# Side-chain replacements in a minibinder against B9 domain-containing protein 2

The target was B9 domain-containing protein 2 isoform X1, from Acalyptratae.

Target sequence: MADFHIIGQIIKAVHFAEPHLYCKWSLQSGNAWRLVQGEVKGESHVAAHRLQNCADFVQTLDIHLSAGSVQGWPRLLVEVYAIDVLKQSWPVGYGFLHIPSTPGTHRMDISTWKVAPNGLWQSLRELFGGGGAALSKNDIIYSGVERYKLQTLSSGKVIVELNLIFRKFDEYGVEFK

Starting binder sequence: DKLLEDNQKAIAFFEEIVEKYPNTELAIKAYMALLDLSHFLKRKYGKSDPALGQEAEENIERYDKMLKEVLNN

Co-folded model of the target and the binder:
Amino acid sequence: MADFHIIGQIIKAVHFAEPHLYCKWSLQSGNAWRLVQGEVKGESHVAAHRLQNCADFVQTLDIHLSAGSVQGWPRLLVEVYAIDVLKQSWPVGYGFLHIPSTPGTHRMDISTWKVAPNGLWQSLRELFGGGGAALSKNDIIYSGVERYKLQTLSSGKVIVELNLIFRKFDEYGVEFK
Amino acid sequence: DKLLEDNQKAIAFFEEIVEKYPNTELAIKAYMALLDLSHFLKRKYGKSDPALGQEAEENIERYDKMLKEVLNN
């Protein structure tokens, strides 16, 4: 059994319009991965920002997993929620990242995804389902990603820093530098 | 209501995507969209139309499970 440690933070949300945000997070992995110590899901405290700067979560991660296989490599799902003065909340962005497969410190941006109620989904539907001749799956993805990047900057990002420690992965033919 | 109809059409679109492209990054993004759209229906219409709110809540639970299943593969 190989050991994998994730020590880090979900630092902040940037470029969200909403003034009060919190983050739900979860670590998703395949059946050969088991939690040894820590939590694989949680919620940050509510963070506030003014003038669209950033909302500082400073949510710590301290997770120890045991791996029986390199299949089902861990992914971090983040869900950004806005909350109002009446304590009602709603999601304003979803994102995920692949946990890196190299040891050491990684600072990463998670682009979040949100669907606007008007217009955008019809444009994506036309690009995805309409296609003149032979639009490839990659062309559809790149067109949507490009258009979505413009809206993602208005939808925001989650900044994370992960410190990764791997032990006994050489049993699966994995070497770290 | 145009907003309700547009949201339901968007849900149908993303459900077609996850059916056509299962276990892909496209499916992951489509499930995230389905969750966002279902939360919107619950928040906007759940009090005025309790049946719609209940359906949206059931869909939120279902899409969350499906998203995590794709991410676990």

All structures and effects on binding were predicted by computer rather than measured.

## The edges of the site and the surface around target W113

Trial 1 made the replacement L3R, near the start of the binder's first helix, and predicted affinity decreased. L3 had only grazed target P117 and N118. With arginine there, the binder could not be placed reliably on the target, so the contacts offered no explanation. The starting sequence remained the working design.

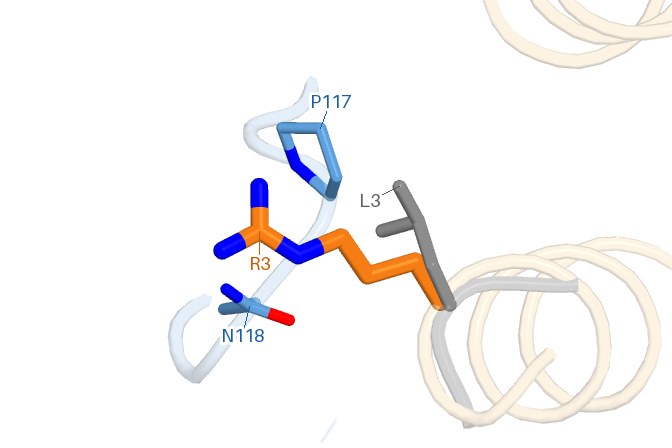
L3R beside target P117 and N118, with the variant laid onto the earlier pose, the old side chain in gray, the new one in orange and target residues in blue. In every panel, a dashed line is a polar contact in that particular model; some don't hold up in repeat predictions, and the text doesn't count them.

In trial 2, R43K in helix 2 gave lower predicted affinity. R43 had rested against target W90. Lysine keeps the positive charge but lacks the flat guanidinium group that can lie along an aromatic ring. The variant's placement was uncertain, however, leaving it unclear whether that difference mattered. R43 stayed.

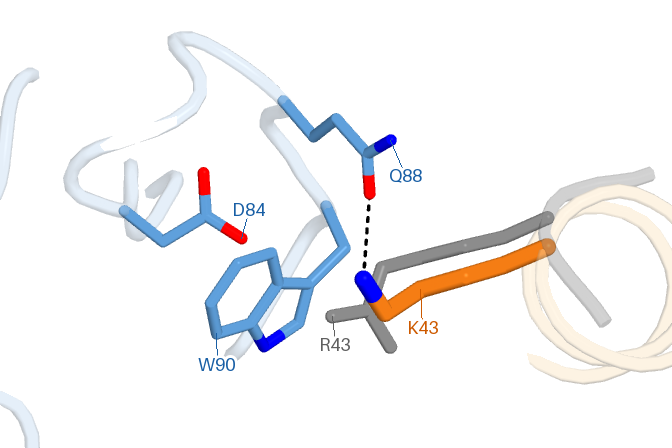
R43K with target D84, Q88 and W90.

Trial 3 introduced A33V in the middle of helix 2, and predicted affinity decreased sharply. The alanine methyl group had sat against target W113, and no dependable arrangement emerged for the variant. Valine is bulkier, branches close to the backbone and suits a helix less well, so it may have crowded a close fit. Alanine was retained.

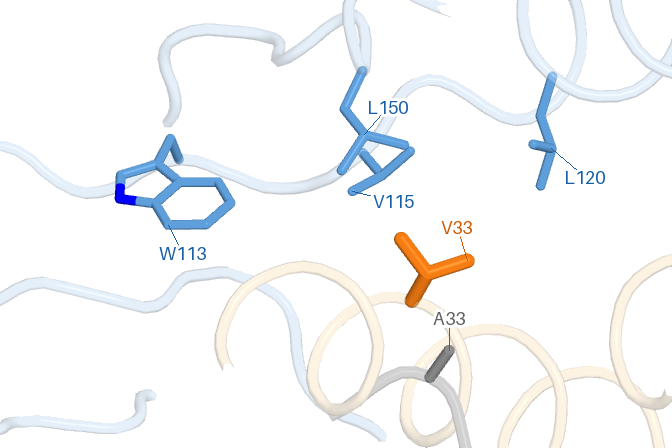
A33V among target W113, V115, L120 and L150.

With K29F in helix 2, trial 4 gave much higher predicted affinity. K29 had been linked to target W113 by a backbone hydrogen bond, whereas F29 packed against target F96, W113 and K149. An aromatic ring probably suited this largely aromatic surface better than a flexible, charged chain.

Elsewhere, binder Y21 gained a hydrogen bond to target N138, binder L37 met target L120, and binder A10 shifted from target W121 to L120. Binder M32 lost contact with target G95 and F96. K29F entered the working design.

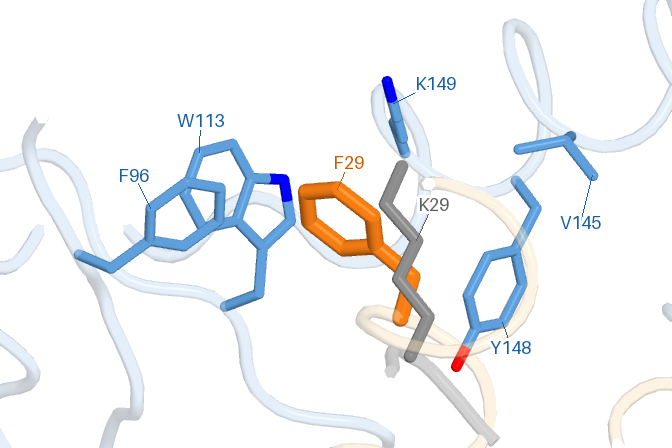
K29F with target F96, W113, V145, Y148 and K149.

## Helix 1 and the segment around target V115

Trial 5, E16K in helix 1, left predicted affinity about the same. Glutamate and lysine both lay against target L135. Since reversing the charge made little difference, that contact probably relied on the hydrocarbon stem common to both side chains. The replacement was not carried forward.

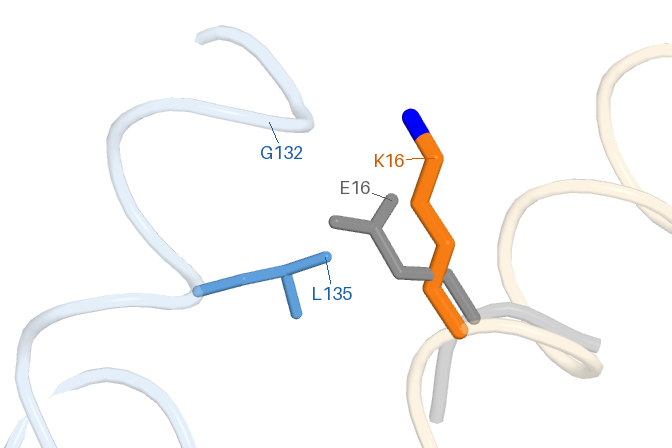
E16K near target G132 and L135.

Trial 6 placed L37F in helix 2, and predicted affinity was far lower. L37 had contacted target V115 and L120; the phenylalanine kept V115 but met P117 in place of L120. Binder A10 also left target L120 and returned to W121. The larger, rigid ring may have disturbed the fit of both helices around L120, despite being hydrophobic like leucine. L37 was kept.

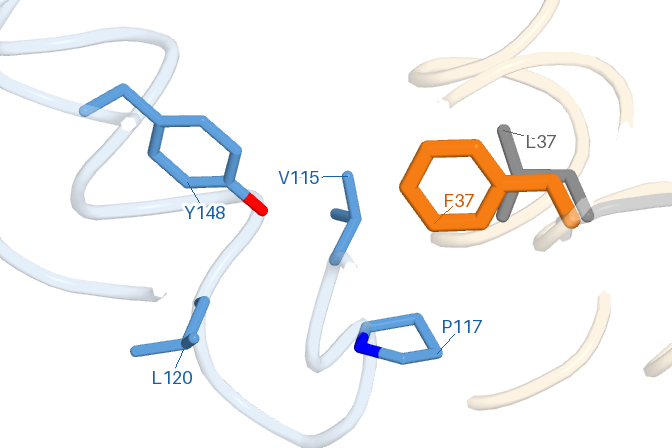
L37F with target V115, P117, L120 and Y148.

For D36Q, the helix 2 replacement in trial 7, predicted affinity increased. D36 had packed against target Y94, K114 and V115 and formed a hydrogen bond to the V115 backbone. Glutamine preserved all of this and added a hydrogen bond to the backbone of target W113. Its longer side chain ends in an amide that can both donate and accept, which plausibly matched the exposed backbone better than a carboxylate. The working design now carried K29F+D36Q.

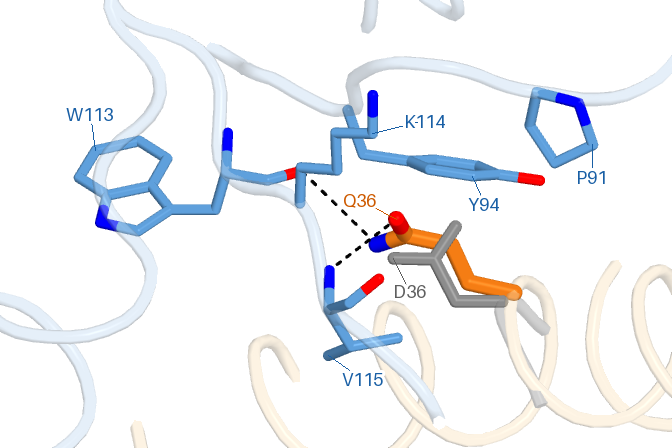
D36Q alongside target P91, Y94, W113, K114 and V115.

## The target's strands around L77 and P91

Trial 8 tested L71E near the end of helix 3, and predicted affinity decreased. L71 had covered target Q28, L77 and F96, while glutamate merely brushed R75. A charged group was probably a poor substitute on this mostly nonpolar patch.

The change also spread. Binder E25 lost its salt bridge to target K149 and instead contacted F96 and H98, and binder F14 parted from target Y148. The replacement was dropped.

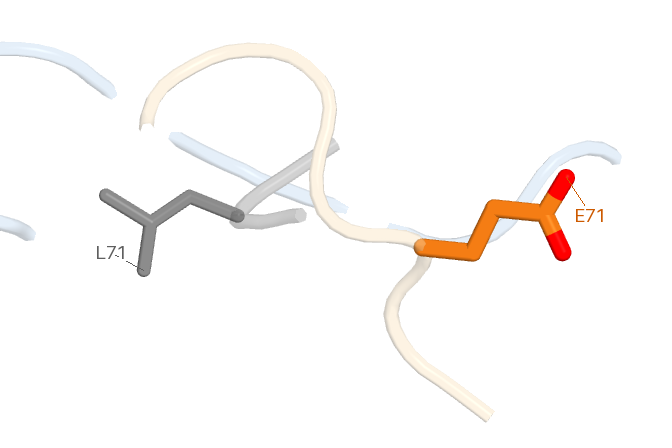
L71E, with the old binder laid onto the new pose and no target residue near enough to be drawn.

After H39Y in helix 2, in trial 9, predicted affinity was essentially unchanged. H39 had leaned on target P91. Tyrosine kept that contact and reached target Y81, with both packing and a hydrogen bond, while binder L67 picked up target Y94. Why these additions brought no gain was not evident from the contacts. H39 stayed in the working design.

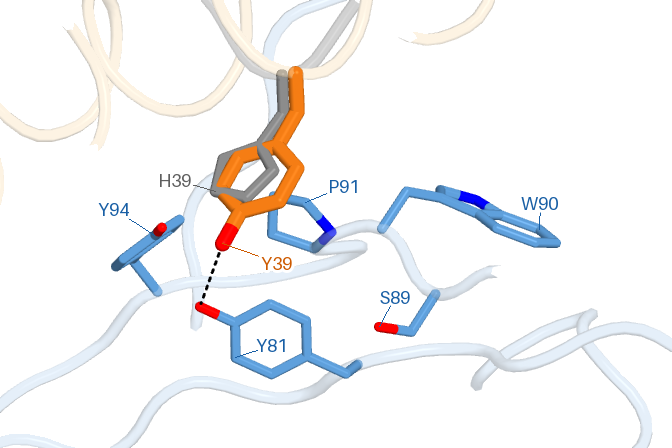
H39Y with target Y81, S89, W90, P91 and Y94.

Trial 10 put L67P into helix 3 and produced a large decrease in predicted affinity. Leucine had packed against target L77, but proline made no consistent contact. Proline also lacks the backbone NH needed for helical hydrogen bonding, so it may have distorted the helix as well as removing a hydrophobic contact. Binder E25 switched its salt bridge from target K149 to R75, and binder F14 lost target Y148. L67 was retained.

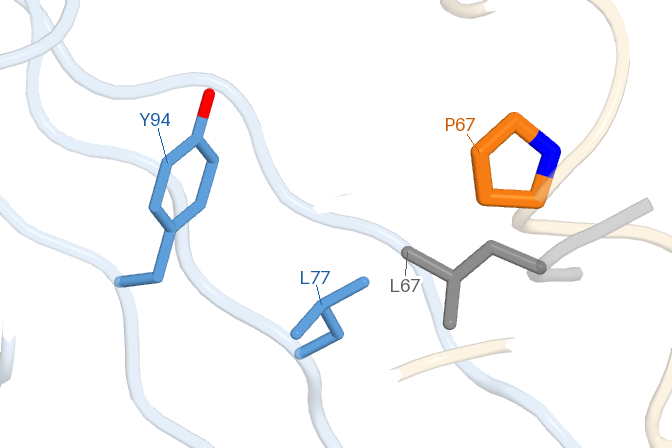
L67P opposite target L77 and Y94.

## The lysines near target L135 and W121

In trial 11, K20Y at the end of helix 1 made no appreciable difference to predicted affinity. Lysine had only skimmed target L135, and tyrosine was similarly marginal against A134. The position seemed too peripheral for an aromatic ring to find much to pack against, and K20 remained.

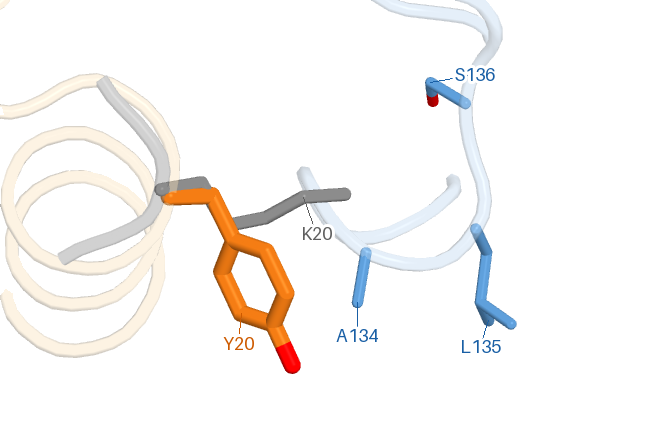
K20Y near target A134, L135 and S136.

Trial 12 brought K9L into helix 1, and predicted affinity held about level. Both side chains lay against target W121. The hydrocarbon part of lysine apparently served this tryptophan about as well as leucine did, with no evident need for the charge. The working design kept K9.

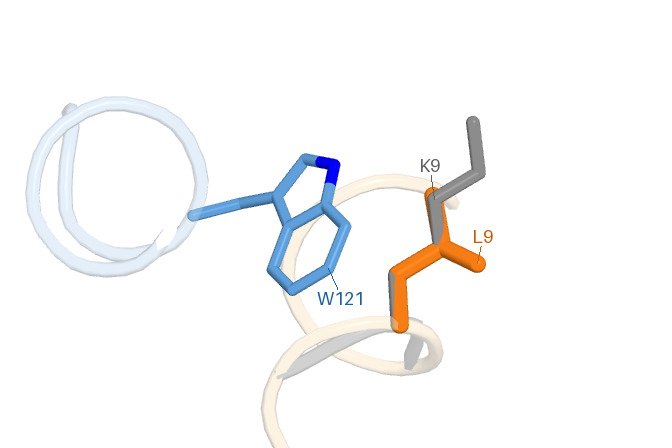
K9L beside target W121.

## Helix 2 along target P117, W113, Y94 and W90

With F40M in trial 13, predicted affinity was much lower. F40, late in helix 2, had packed against target P117, which methionine scarcely reached. Aromatic faces pair well with proline rings, and a flexible chain probably could not supply the same surface.

Helix 1 changed its contacts too. Binder N7 lost its packing and backbone hydrogen bond with target P117, and binder L3 lost target N118, although binder D6 gained hydrogen bonds to the backbone of target L120 and W121. F40 was kept.

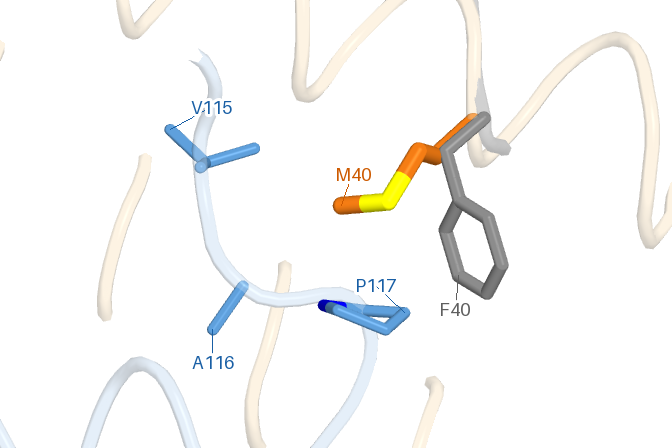
F40M with target V115, A116 and P117.

Trial 14 tried F29I, and predicted affinity decreased. Isoleucine still touched target W113 and K149 but exchanged F96 for V145. The salt bridge from binder E25 to target K149 disappeared, as did the contact between binder F14 and target Y148. Hydrophobic character alone therefore seemed insufficient, and the ring's ability to span target F96 and W113 probably mattered. F29 stayed.

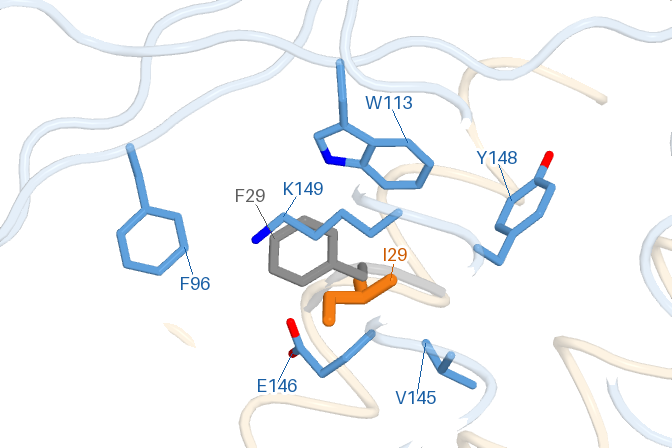
F29I among target F96, W113, V145, E146, Y148 and K149.

L35V, in the middle of helix 2, gave far lower predicted affinity in trial 15. Leucine had rested on target Y94, whereas the shorter valine was almost out of reach. Binder F29 gained contacts with target V145 and Y148, but binder L3 and F14 lost target N118 and Y148, respectively. Leucine's extra length was probably needed to meet the tyrosine, and valine's weaker helix preference may have added to the cost. The replacement was set aside.

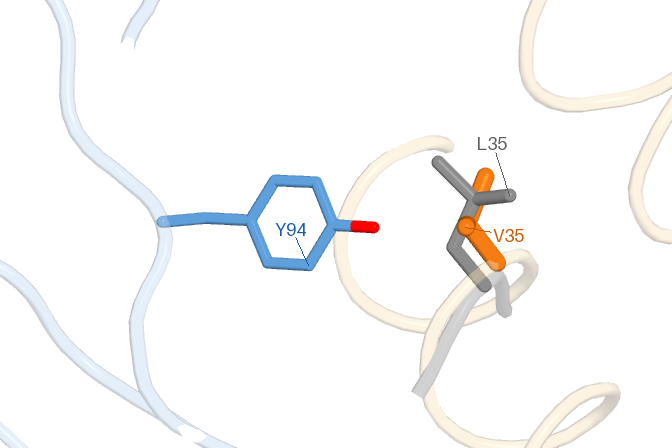
L35V opposite target Y94.

Trial 16 made R43H, and predicted affinity was lower. Arginine's packing against target W90 gave way to only a glancing contact between histidine and target Q88. Histidine is shorter and mostly uncharged at neutral pH, and it may simply have been unable to reach the tryptophan. The working design was unchanged.

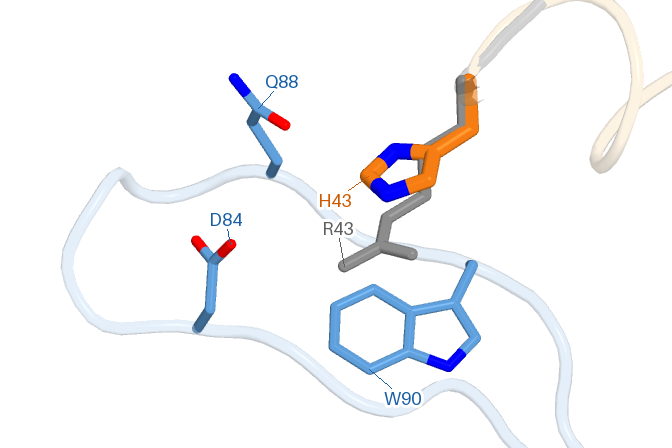
R43H with target D84, Q88 and W90.

Trial 17 substituted F40V, and predicted affinity decreased steeply. Where phenylalanine had met target P117, valine held no lasting contact with the target. As with methionine, binder N7 lost its hold on target P117 and binder L3 left N118. Together, the two variants suggested that the ring both covered the proline and helped seat the start of helix 1. F40 again remained.

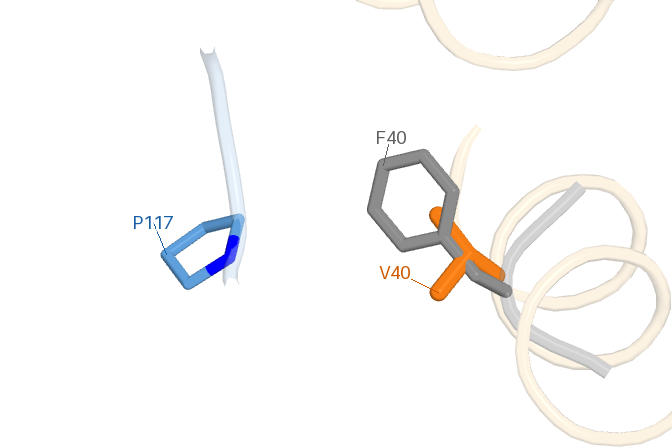
F40V beside target P117.

Trial 18 repeated R43K, now on the K29F+D36Q background, and predicted affinity stayed about the same. Lysine lay against target W90 as arginine had, so the guanidinium group did not appear essential. The same replacement had lowered predicted affinity in trial 2; perhaps the improved packing elsewhere made this edge more tolerant. It was not adopted.

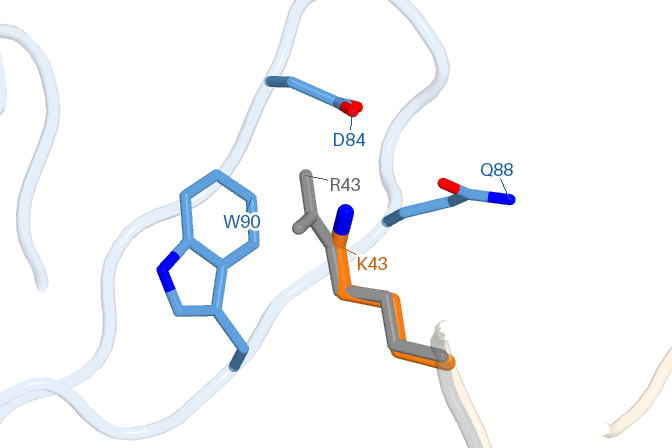
R43K on the K29F+D36Q background, with target D84, Q88 and W90.

## The whole interface

The best design overall was K29F+D36Q. Its predicted affinity was far higher than that of the starting binder, and its interface was modelled with confidence.

Final binder sequence: DKLLEDNQKAIAFFEEIVEKYPNTELAIFAYMALLQLSHFLKRKYGKSDPALGQEAEENIERYDKMLKEVLNN

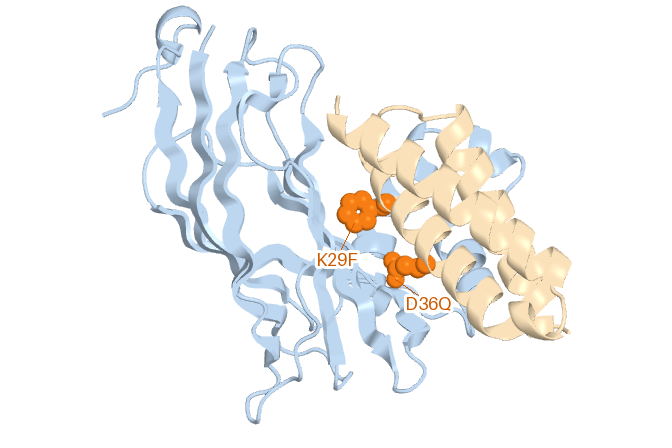
The final complex, with the target in pale blue, the binder in pale orange and the side chains introduced by K29F+D36Q as orange spheres.

The predictions favored a binder anchored by helix 2. At binder position 29 they preferred an aromatic ring spanning target F96 and W113 over lysine or isoleucine. At position 36 they preferred glutamine, able to hydrogen-bond to the backbone of target W113 and V115. Around these, they favored phenylalanine at 40 against target P117, leucine at 35 against target Y94, leucine at 37 against target V115 and L120, and a small residue at 33, though that position was tested only in the starting design. In helix 3, leucines at 67 and 71 suited the patch around target L77.

The edges were more permissive. Binder positions 9, 16, 20 and 39 each accepted the replacement tried, without predicted gain. Position 43 did best with a long, positively charged side chain reaching target W90, arginine being the more dependable choice across backgrounds.

The predictions argued against added bulk at binder positions 33 and 37, shorter side chains at 35 and 43, loss of the ring at 29 or 40, proline at 67, and a charged replacement such as arginine at 3 or glutamate at 71. At the center of this site, they favored side chains of matching length and shape over ones that were merely hydrophobic.